# Mutations in a minibinder against a Mycoplasmopsis Cof-like hydrolase

The target was a Cof-like hydrolase from Mycoplasmopsis.

Target sequence: MERMLIMDKRNNIEYFIFDLDGTLYDESKNLLESTKKTIKQLQKENKNIIIATGRPYYMNYKLMEDLNIKHPVVAGNGSMIYDPITKKIPFFQAIDKAIAKELINFLEDNKIDFLAYDINGMRGNNFTNPRWFEFMIYQHIKEDNPYRWKYEEGSLKEISDQFNFAKLLIITQNVPQEKIDSLLTIANKFNKFIYTVSSQSGVIDIMPIGISKGKTLVKLAEISNIDLSKAIAFGDADNDISMLQSVKIPVAMGNATNSVKAIAKYIADTNNNDGIAKMIKELGLINE

Starting minibinder sequence: MSDEEKEALKEFFLDFFERKTSRFAEFLEDQMESVRRSRRSGSSSDDAEDILRRAVDDFARQMARMIRIMAELLNGGDPDEVFDEFDDDPPF

The predicted pose of the binder on its target:
């Protein structure tokens, strides 16, 4: 016998908002069959599916097609809004160029791996090989791939002024703590213009101040007449906290950080164990 | 794959190996200086040495993986199968 939470049965949920990595995607970056079936059934019931991700918009073309995403996507931790119907970018916010240049100089001088997210492509300067080349090689071999996106690797010190970087992602796995502390000191010097957040273990995201998944989701809701009091959201990492605090039903994935679990109304099973499908069914938000 | 496509793929991989080896050598030199500094100052040398050890292991594993990918593609492997099975998740 299926148990239904009485309070949630009275909620008229129309918007289903998902993070990607650690939420919609399993550990292998695949969609579970249960997740696909649930999303397709929600769409048959005229529910709205919204993606809110740390990934730039151009890394998600296949996902948007596979799930038939119609709503604009909140991308780059909120630095970008991409509309898959019009193929336009109604919102984009970059880090101040002088600040980005100082951060990039520090990172490269200290041999720290990082990614930089421009409006039309991603760039990396990687000393210890974080595997981004696999995607680049695949795209090189499959040049007719309609889901291609730009990745270029190399020093940015002399050319960073040519770009508008919405996000820097610092890979900390092989970085001495003293260099991490120095990086955070530099970031704190600019704390009126940028902030740091963690989108996953082993990274530091550097974002423009005032930009987050939640704040940009609110902006999208105002532009698109979306009622967030009718929204449920799923997330797993600290960059999801602002989004989860912006909706009626905040759900933490079972694999979420303790900080995310602490602010959630419900805790789902993990991204590897059908957590999304199980939670939506338990809350009575799907008819089948 | 045509002979021309195979030659282009070989050139792409050779350029990749050259660039990644060069970049890793820059990291090694910098990280070995960090180990030397840690030993001179009396701070925790184990952290700096652990980072070096871990980075070498990670690099070796990734290079071995890329060599296997190159070999499978040059032997006619299907790119969609060769690239679909990642050992680790890349950060985004």
């Amino acid at each position: 016998m299926e148990r239904m939470l009485i309070m949630d049965k009275r909620n008229n949920i129309e918007y289903f908002i998902f993070d990607l990595d650690g939420t919609l995607y399993d550990e292998s970056k695949n969609l579970l069959e249960s997740t696909k079936k649930t999303i397709k059934q929600l769409q048959k019931e005229n529910k709205n599916i919204i993606i809110a991700t740390g990934r730039p918009y151009y890394m998600n073309y296949k996902l948007m097609e596979d799930l038939n995403i119609k709503h604009p996507v909140v991308a780059g931790n909120g630095s970008m809004i991409y509309d898959p119907i019009t193929k336009k970018i109604p919102f984009f916010q970059a880090i101040d160029k002088a600040i980005a240049k100082e951060l990039i100089n520090f990172l490269e001088d200290n041999k720290i791996d990082f990614l930089a997210y421009d409006i039309n492509g991603m760039r990396g300067n990687n000393f210890t090989n974080p595997r981004w080349f696999e995607f680049m090689i695949y795209q090189h071999i499959k040049e007719d791939n309609p889901y291609r996106w730009k990745y270029e690797e190399g020093s940015l010190k002399e050319i960073s002024d040519q770009f508008n970087f919405a996000k820097l992602l610092i890979i900390t796995q092989n970085v001495p703590q003293e260099k991490i502390d120095s990086l955070l000191t530099i970031a704190n010097k600019f704390n009126k213009f940028i902030y740091t957040v963690s989108s996953q273990s082993g990274v530091i995201d550097i974002m423009p101040i005032g930009i987050s998944k939640g704040k940009t989701l609110v902006k999208l809701a105002e532009i698109s007449n979306i009622d967030l009091s009718k929204a449920i959201a799923f997330g797993d990492a600290d960059n999801d906290i602002s989004m989860l605090q912006s909706v009626k039903i905040p759900v933490a994935m079972g694999n979420a950080t303790n900080s995310v679990k602490a602010i959630a109304k419900y805790i789902a099973d993990t991204n590897n164990n059908d957590g999304i499908a199980k939670m939506i069914k338990e809350l009575g938000l799907i008819n089948e | 794959m045509s002979d021309e496509e195979k030659e282009a793929l070989k050139e792409f991989f050779l350029d990749f190996f050259e660039r990644k080896t060069s970049r890793f050598a820059e990291f090694l030199e910098d990280q070995m200086e960090s180990v030397r500094r840690s030993r001179r100052s009396g701070s925790s040398s184990d952290d700096a040495e652990d980072i070096l050890r871990r980075a070498v292991d990670d690099f070796a594993r990734q290079m071995a993986r890329m060599i296997r990918i190159m070999a499978e593609l040059l032997n006619g492997g299907d790119p969609d199968e060769v690239f679909d099975e990642f050992d680790d998740d890349p950060p985004f």

All structures and changes in binding were predicted computationally, and none was measured by experiment.

## 1. Lys20→Tyr and Pro90→Asn

The first candidate combined Lys20→Tyr with Pro90→Asn, and computed binding went up. In binder helix 1, Lys20 had hydrogen-bonded to the backbone of target Asn126 and formed a salt bridge with Glu153. The tyrosine instead lay against Asn126 and Pro130, a loop surface that may suit an aromatic ring. In the binder's tail, Asn90 kept the contact with target Arg131 and added Trp132. Neither mutation could be credited alone, and both entered the parent sequence, the best design so far.

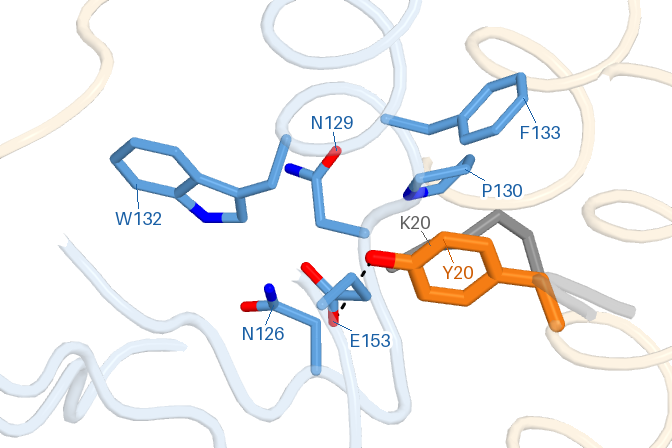
Lys20→Tyr near target Asn126, Pro130 and Glu153, with the old side chain gray, the new one orange and target residues blue. Throughout, dashed lines are the polar contacts of just the one model drawn; a bond that most other predictions lack is treated as absent in the text.

## 2. Arg19→Asn and Phe24→Leu

With Arg19→Asn and Phe24→Leu, both in helix 1, computed binding went down, and the pair was discarded. Arg19 had only grazed target Glu153, and asparagine made no lasting contact. Leu24 showed a backbone hydrogen bond to target Phe127 but lost the phenylalanine's packing against Thr128. The smaller side chain may have covered this loop less well, although the two effects were not separated.

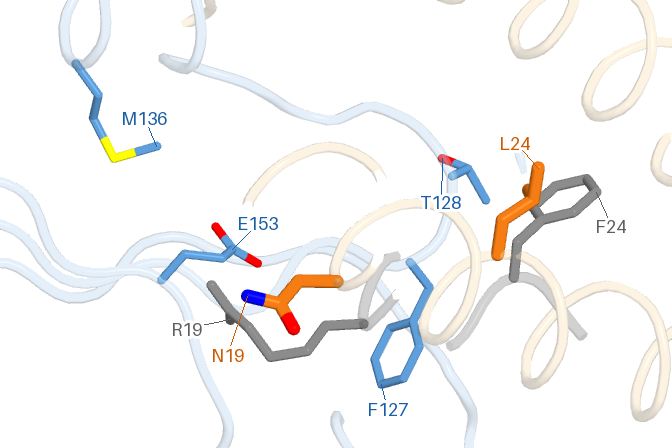
Phe24→Leu and Arg19→Asn with target Phe127, Thr128, Met136 and Glu153.

## 3. Ser34→Trp

Ser34→Trp left computed binding about level. The serine, in helix 1, had no consistent partner, whereas the much larger tryptophan reached target Pro176, Glu178 and Lys179. Covering this largely charged patch apparently offered little, and the serine was retained.

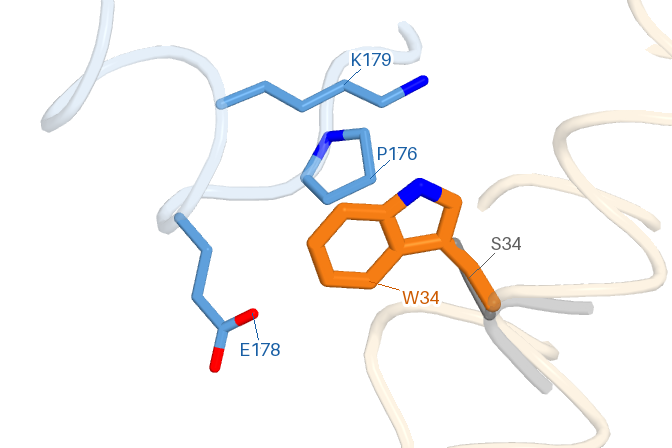
Ser34→Trp beside target Pro176, Glu178 and Lys179.

## 4. Asp89→Asn and Phe92→Tyr

The tail mutations Asp89→Asn and Phe92→Tyr made no appreciable difference to computed binding. Asn89 brushed target Arg131, where the aspartate had lacked a regular contact. Tyr92 stayed against target Arg55 and Met59, exchanging Asp21 and Lys29 for Trp132 and a backbone hydrogen bond to Lys167. The tail seemed to trade one set of contacts for a comparable one, and neither mutation was kept.

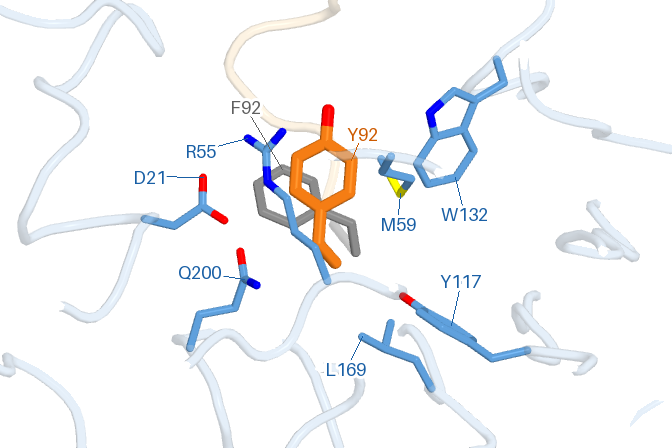
Phe92→Tyr among target residues including Arg55, Met59 and Trp132.

## 5. Phe24→Leu and Ala55→Glu

When Phe24→Leu was paired with Ala55→Glu, computed binding fell sharply. Leu24 lost contact with target Thr128. In helix 2, Ala55 had rested against target Asn174, which the glutamate scarcely reached. The binder also shifted, and its Arg23 lost a hydrogen bond to target Asn125. A long, charged side chain may have fitted poorly where alanine sat, but Ala55→Glu was never tested alone. The candidate was rejected.

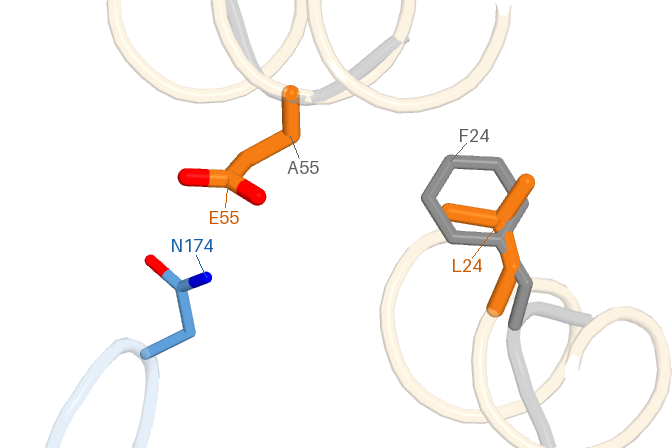
Ala55→Glu and Phe24→Leu with target Asn174, the old binder superimposed on the new pose.

## 6. Phe16→Tyr and Arg37→Lys

After Phe16→Tyr and Arg37→Lys in helix 1, computed binding was essentially unchanged. Tyr16 preserved the contacts with target Pro130 and Phe133, reached Met136 and hydrogen-bonded to Glu153. The shorter Lys37 gave up the arginine's salt bridge with target Glu178, and binder Arg23 swapped its bond to target Asn125 for a salt bridge with Glu153. Gains and losses may have cancelled, and the parent sequence stood.

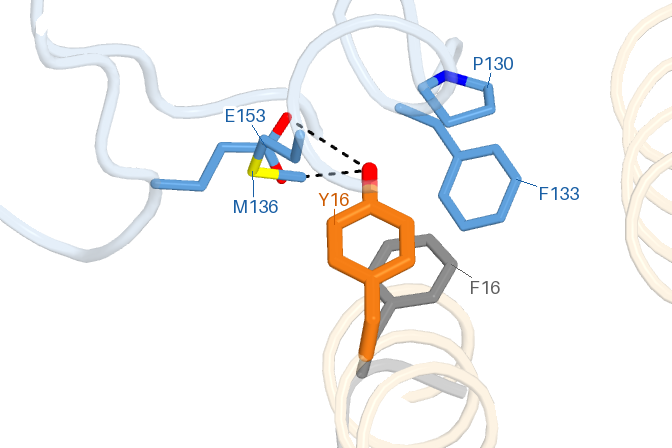
Phe16→Tyr with target Pro130, Phe133, Met136 and Glu153.

## 7. Phe92→Tyr

On its own, Phe92→Tyr held computed binding steady and was not adopted. The ring again kept target Arg55 and Met59 and left Asp21 and Lys29 for Trp132, this time with backbone hydrogen bonds to Tyr117 and Lys167. The binder's last position appeared to accept either aromatic residue.

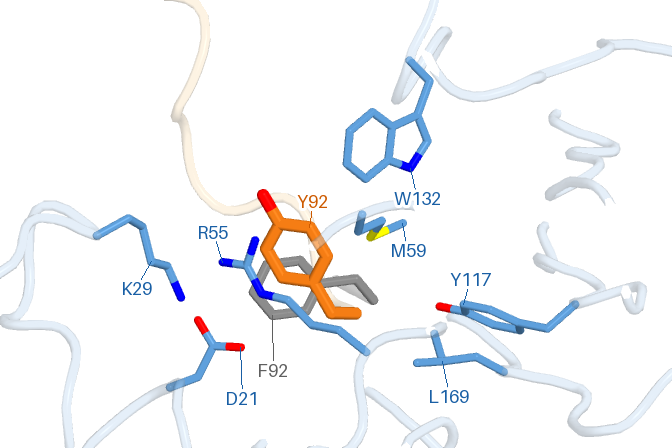
Phe92→Tyr near target Arg55, Met59, Tyr117 and Trp132.

## 8. Asp88→Ser

Asp88→Ser had little effect on computed binding. The aspartate had made no persistent contact, while the small, neutral serine touched target Ser28. Elsewhere, binder Ala55 parted from target Asn174. The charge at this tail position seemed dispensable, but removing it brought no advantage, so Asp88 remained.

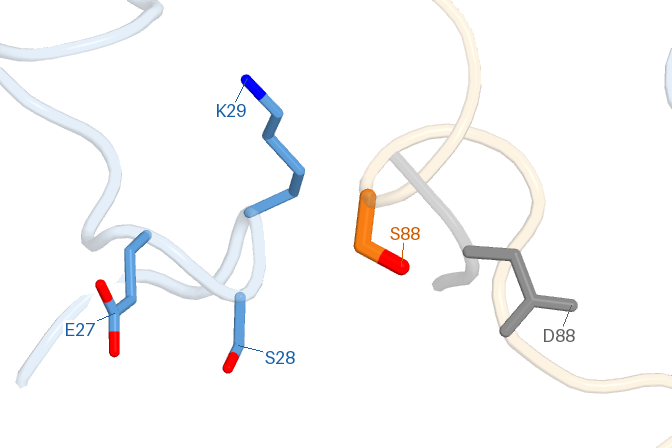
Asp88→Ser beside target Glu27, Ser28 and Lys29, with the old binder overlaid on the new pose.

## 9. Phe16→His and Gln62→Gly

The candidate carrying Phe16→His and Gln62→Gly roughly matched the parent sequence in computed binding and was set aside. His16 kept target Phe133 and exchanged Pro130 for Met136, while binder Phe13 and Phe17 also met Phe133. In helix 2, glycine retained only a trace of the glutamine's contact with target Pro130. Added aromatic packing may have offset the loss of that side chain and glycine's low helix propensity.

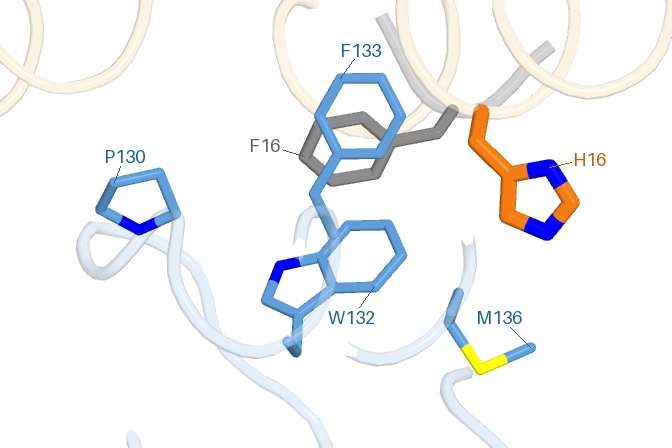
Phe16→His with target Pro130, Trp132, Phe133 and Met136.

## 10. Leu73→Lys and Phe86→Met

Leu73→Lys together with Phe86→Met sent computed binding far down. Leu73, in helix 2, had covered target Ile141, but the lysine lay against Ile137 instead, and binder Pro79 lost Ile141 too. In the tail, Phe86 had spanned target Glu134, Phe135 and Tyr138, whereas methionine merely skimmed Glu134. Both mutations thus disturbed the same largely hydrophobic helical surface. The new charge, the missing ring or both could have been responsible, and neither mutation was retained.

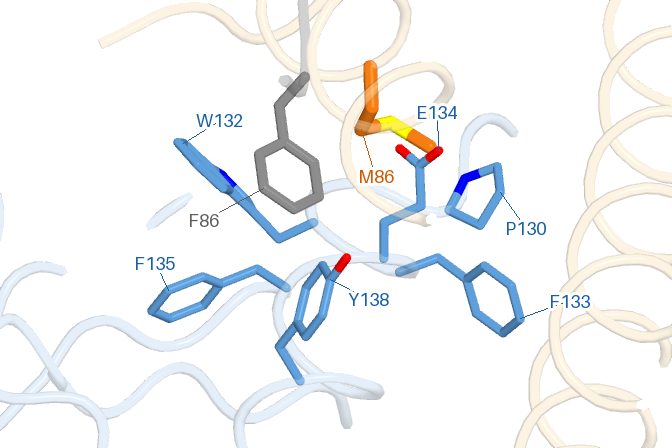
Phe86→Met near target residues including Glu134, Phe135 and Tyr138.

## 11. Phe27→Gln and Ile69→Asn

Phe27→Gln and Ile69→Asn produced a large drop in computed binding and were discarded. In helix 1, Phe27 had leaned on target Lys111 and Thr128, and glutamine held neither. In helix 2, Asn69 replaced the isoleucine's packing against target Glu134 with a hydrogen bond. The binder moved, and its Arg23 lost target Asn125 and Phe127. One or both nonpolar side chains probably helped to seat the helices.

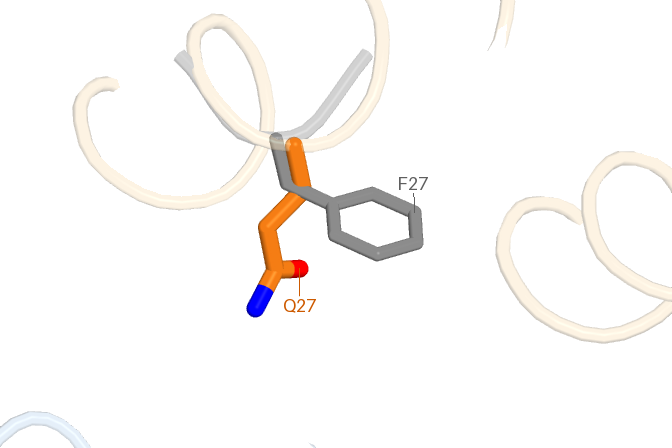
Phe27→Gln with the old binder superimposed on the new pose and no target residue near enough to draw.

## 12. Arg23→His

The single mutation Arg23→His lowered computed binding steeply. From helix 1, the arginine had hydrogen-bonded to target Asn125 and lain against Phe127. Histidine did neither, making only glancing contacts with Lys111, Asp113 and Thr128, and the distant contact between binder Leu9 and target Ile141 also disappeared. The site appeared to need arginine's combination of reach and a hydrogen-bonding tip, and Arg23 stayed.

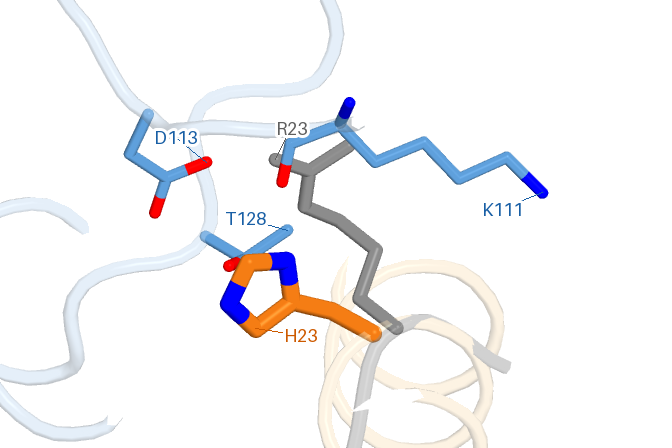
Arg23→His with target Lys111, Asp113 and Thr128, the old binder overlaid on the new pose.

## 13. Gln62→Pro

With Gln62→Pro, computed binding went down markedly, and the candidate was rejected. Proline still touched target Pro130, but the binder changed position: its Arg23 lost the bond to target Asn125, and its Phe24 and Phe27 left Thr128. Glycine had been tolerated here alongside Phe16→His, so the missing glutamine was a less likely cause than distortion of helix 2 by proline, which cannot donate a backbone hydrogen bond.

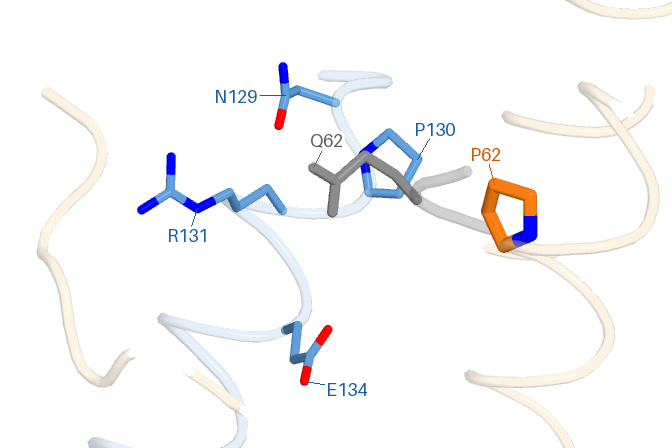
Gln62→Pro beside target Asn129, Pro130, Arg131 and Glu134.

## 14. Phe16→Val

Phe16→Val raised computed binding and joined the parent sequence. Valine kept target Phe133 and exchanged Pro130 for Met136, while binder Phe13 and Phe17 also closed on Phe133 and binder Arg23 reached target Ser155. A few contacts lapsed, including the hydrogen bond from binder Asp80 to target Tyr138. A compact, nonpolar residue may have suited this hydrophobic patch while leaving room for neighbouring rings. Histidine had given similar contacts without a gain, perhaps because it is more polar or came with Gln62→Gly.

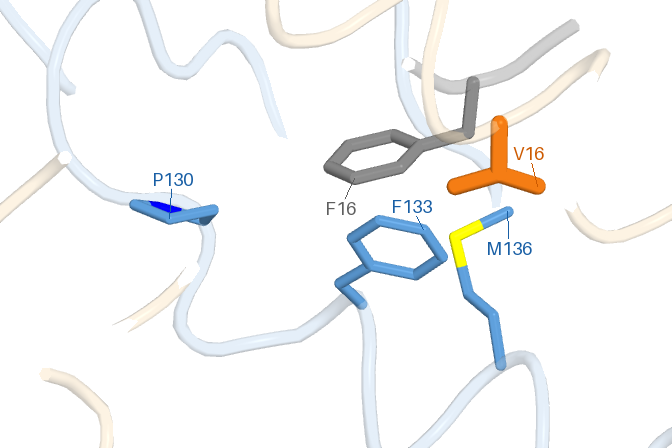
Phe16→Val with target Pro130, Phe133 and Met136.

## 15. Ser34→Trp

Repeated on the new parent sequence, Ser34→Trp again left computed binding about the same. Tryptophan reached target Pro176, Glu178 and Lys179, which serine had not, while binder Tyr20 lost the packing and hydrogen bond it had by then formed with target Glu153. The extra surface once more seemed to bring no net benefit, and the mutation was not kept.

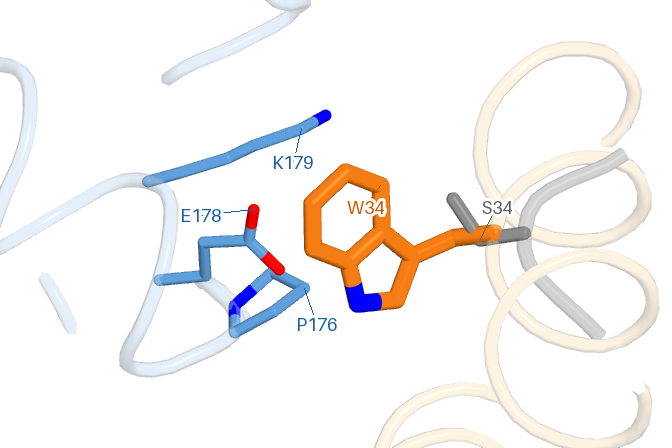
Ser34→Trp near target Pro176, Glu178 and Lys179.

## 16. Asp88→Glu

Asp88→Glu hardly moved computed binding and was not carried forward. The aspartate had faint contacts with target Phe135 and Trp149, and the longer glutamate had similarly faint ones with Arg55 and Met59. As with serine earlier, the result suggested that this tail position contributed little.

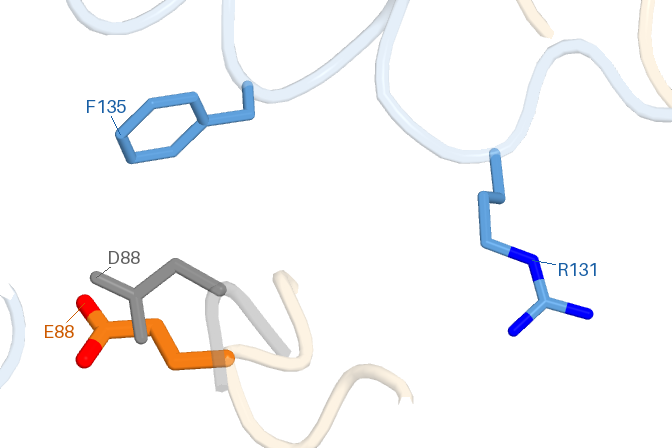
Asp88→Glu with target Arg131 and Phe135.

## The resulting design and what the predictions favored

The best design overall was candidate 14, which carried Phe16→Val, Lys20→Tyr and Pro90→Asn. Its computed binding exceeded that of the starting sequence, and its interface was predicted with confidence.

Final sequence: MSDEEKEALKEFFLDVFERYTSRFAEFLEDQMESVRRSRRSGSSSDDAEDILRRAVDDFARQMARMIRIMAELLNGGDPDEVFDEFDDDNPF

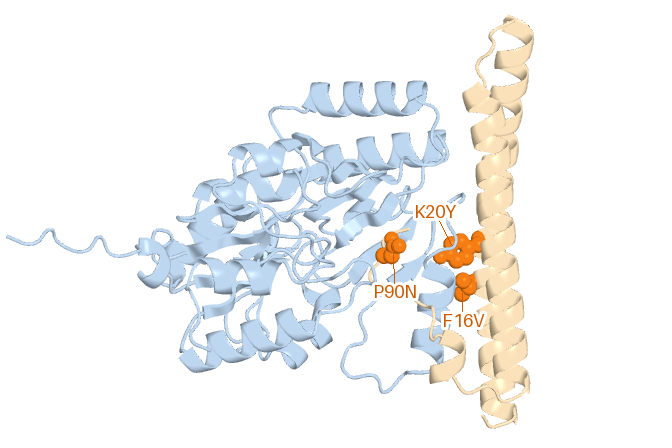
The whole final complex, with the target pale blue, the binder pale orange and side chains that differ from the start as orange spheres.

The predictions favored nonpolar cover for the target's helical surface from Phe133 to Ile141. Binder Leu9, Phe12, Phe13, Phe17, Met66, Ile69, Leu73, Phe83 and Phe86 supplied much of it, although several were never mutated. Position 16 did best with a compact valine. Tyrosine at position 20 lay against target Pro130 and Phe133, but its benefit was never separated from that of Asn90, which had no regular contact in the final complex.

Along target Asn125 to Thr128, the predictions favored a long hydrogen-bond donor at binder position 23, where the evidence for arginine came from a single mutation. Paired mutations also pointed to aromatic rings at positions 24 and 27 and, more tentatively, to a small residue at 55, facing target Asn174.

The changes to avoid were proline within helix 2, histidine in place of Arg23, and combinations that put polar or charged residues at the nonpolar positions 27, 55, 69 and 73. Added bulk at position 34 and the substitutions tried at tail positions 88, 89 and 92 altered contacts without improving computed binding.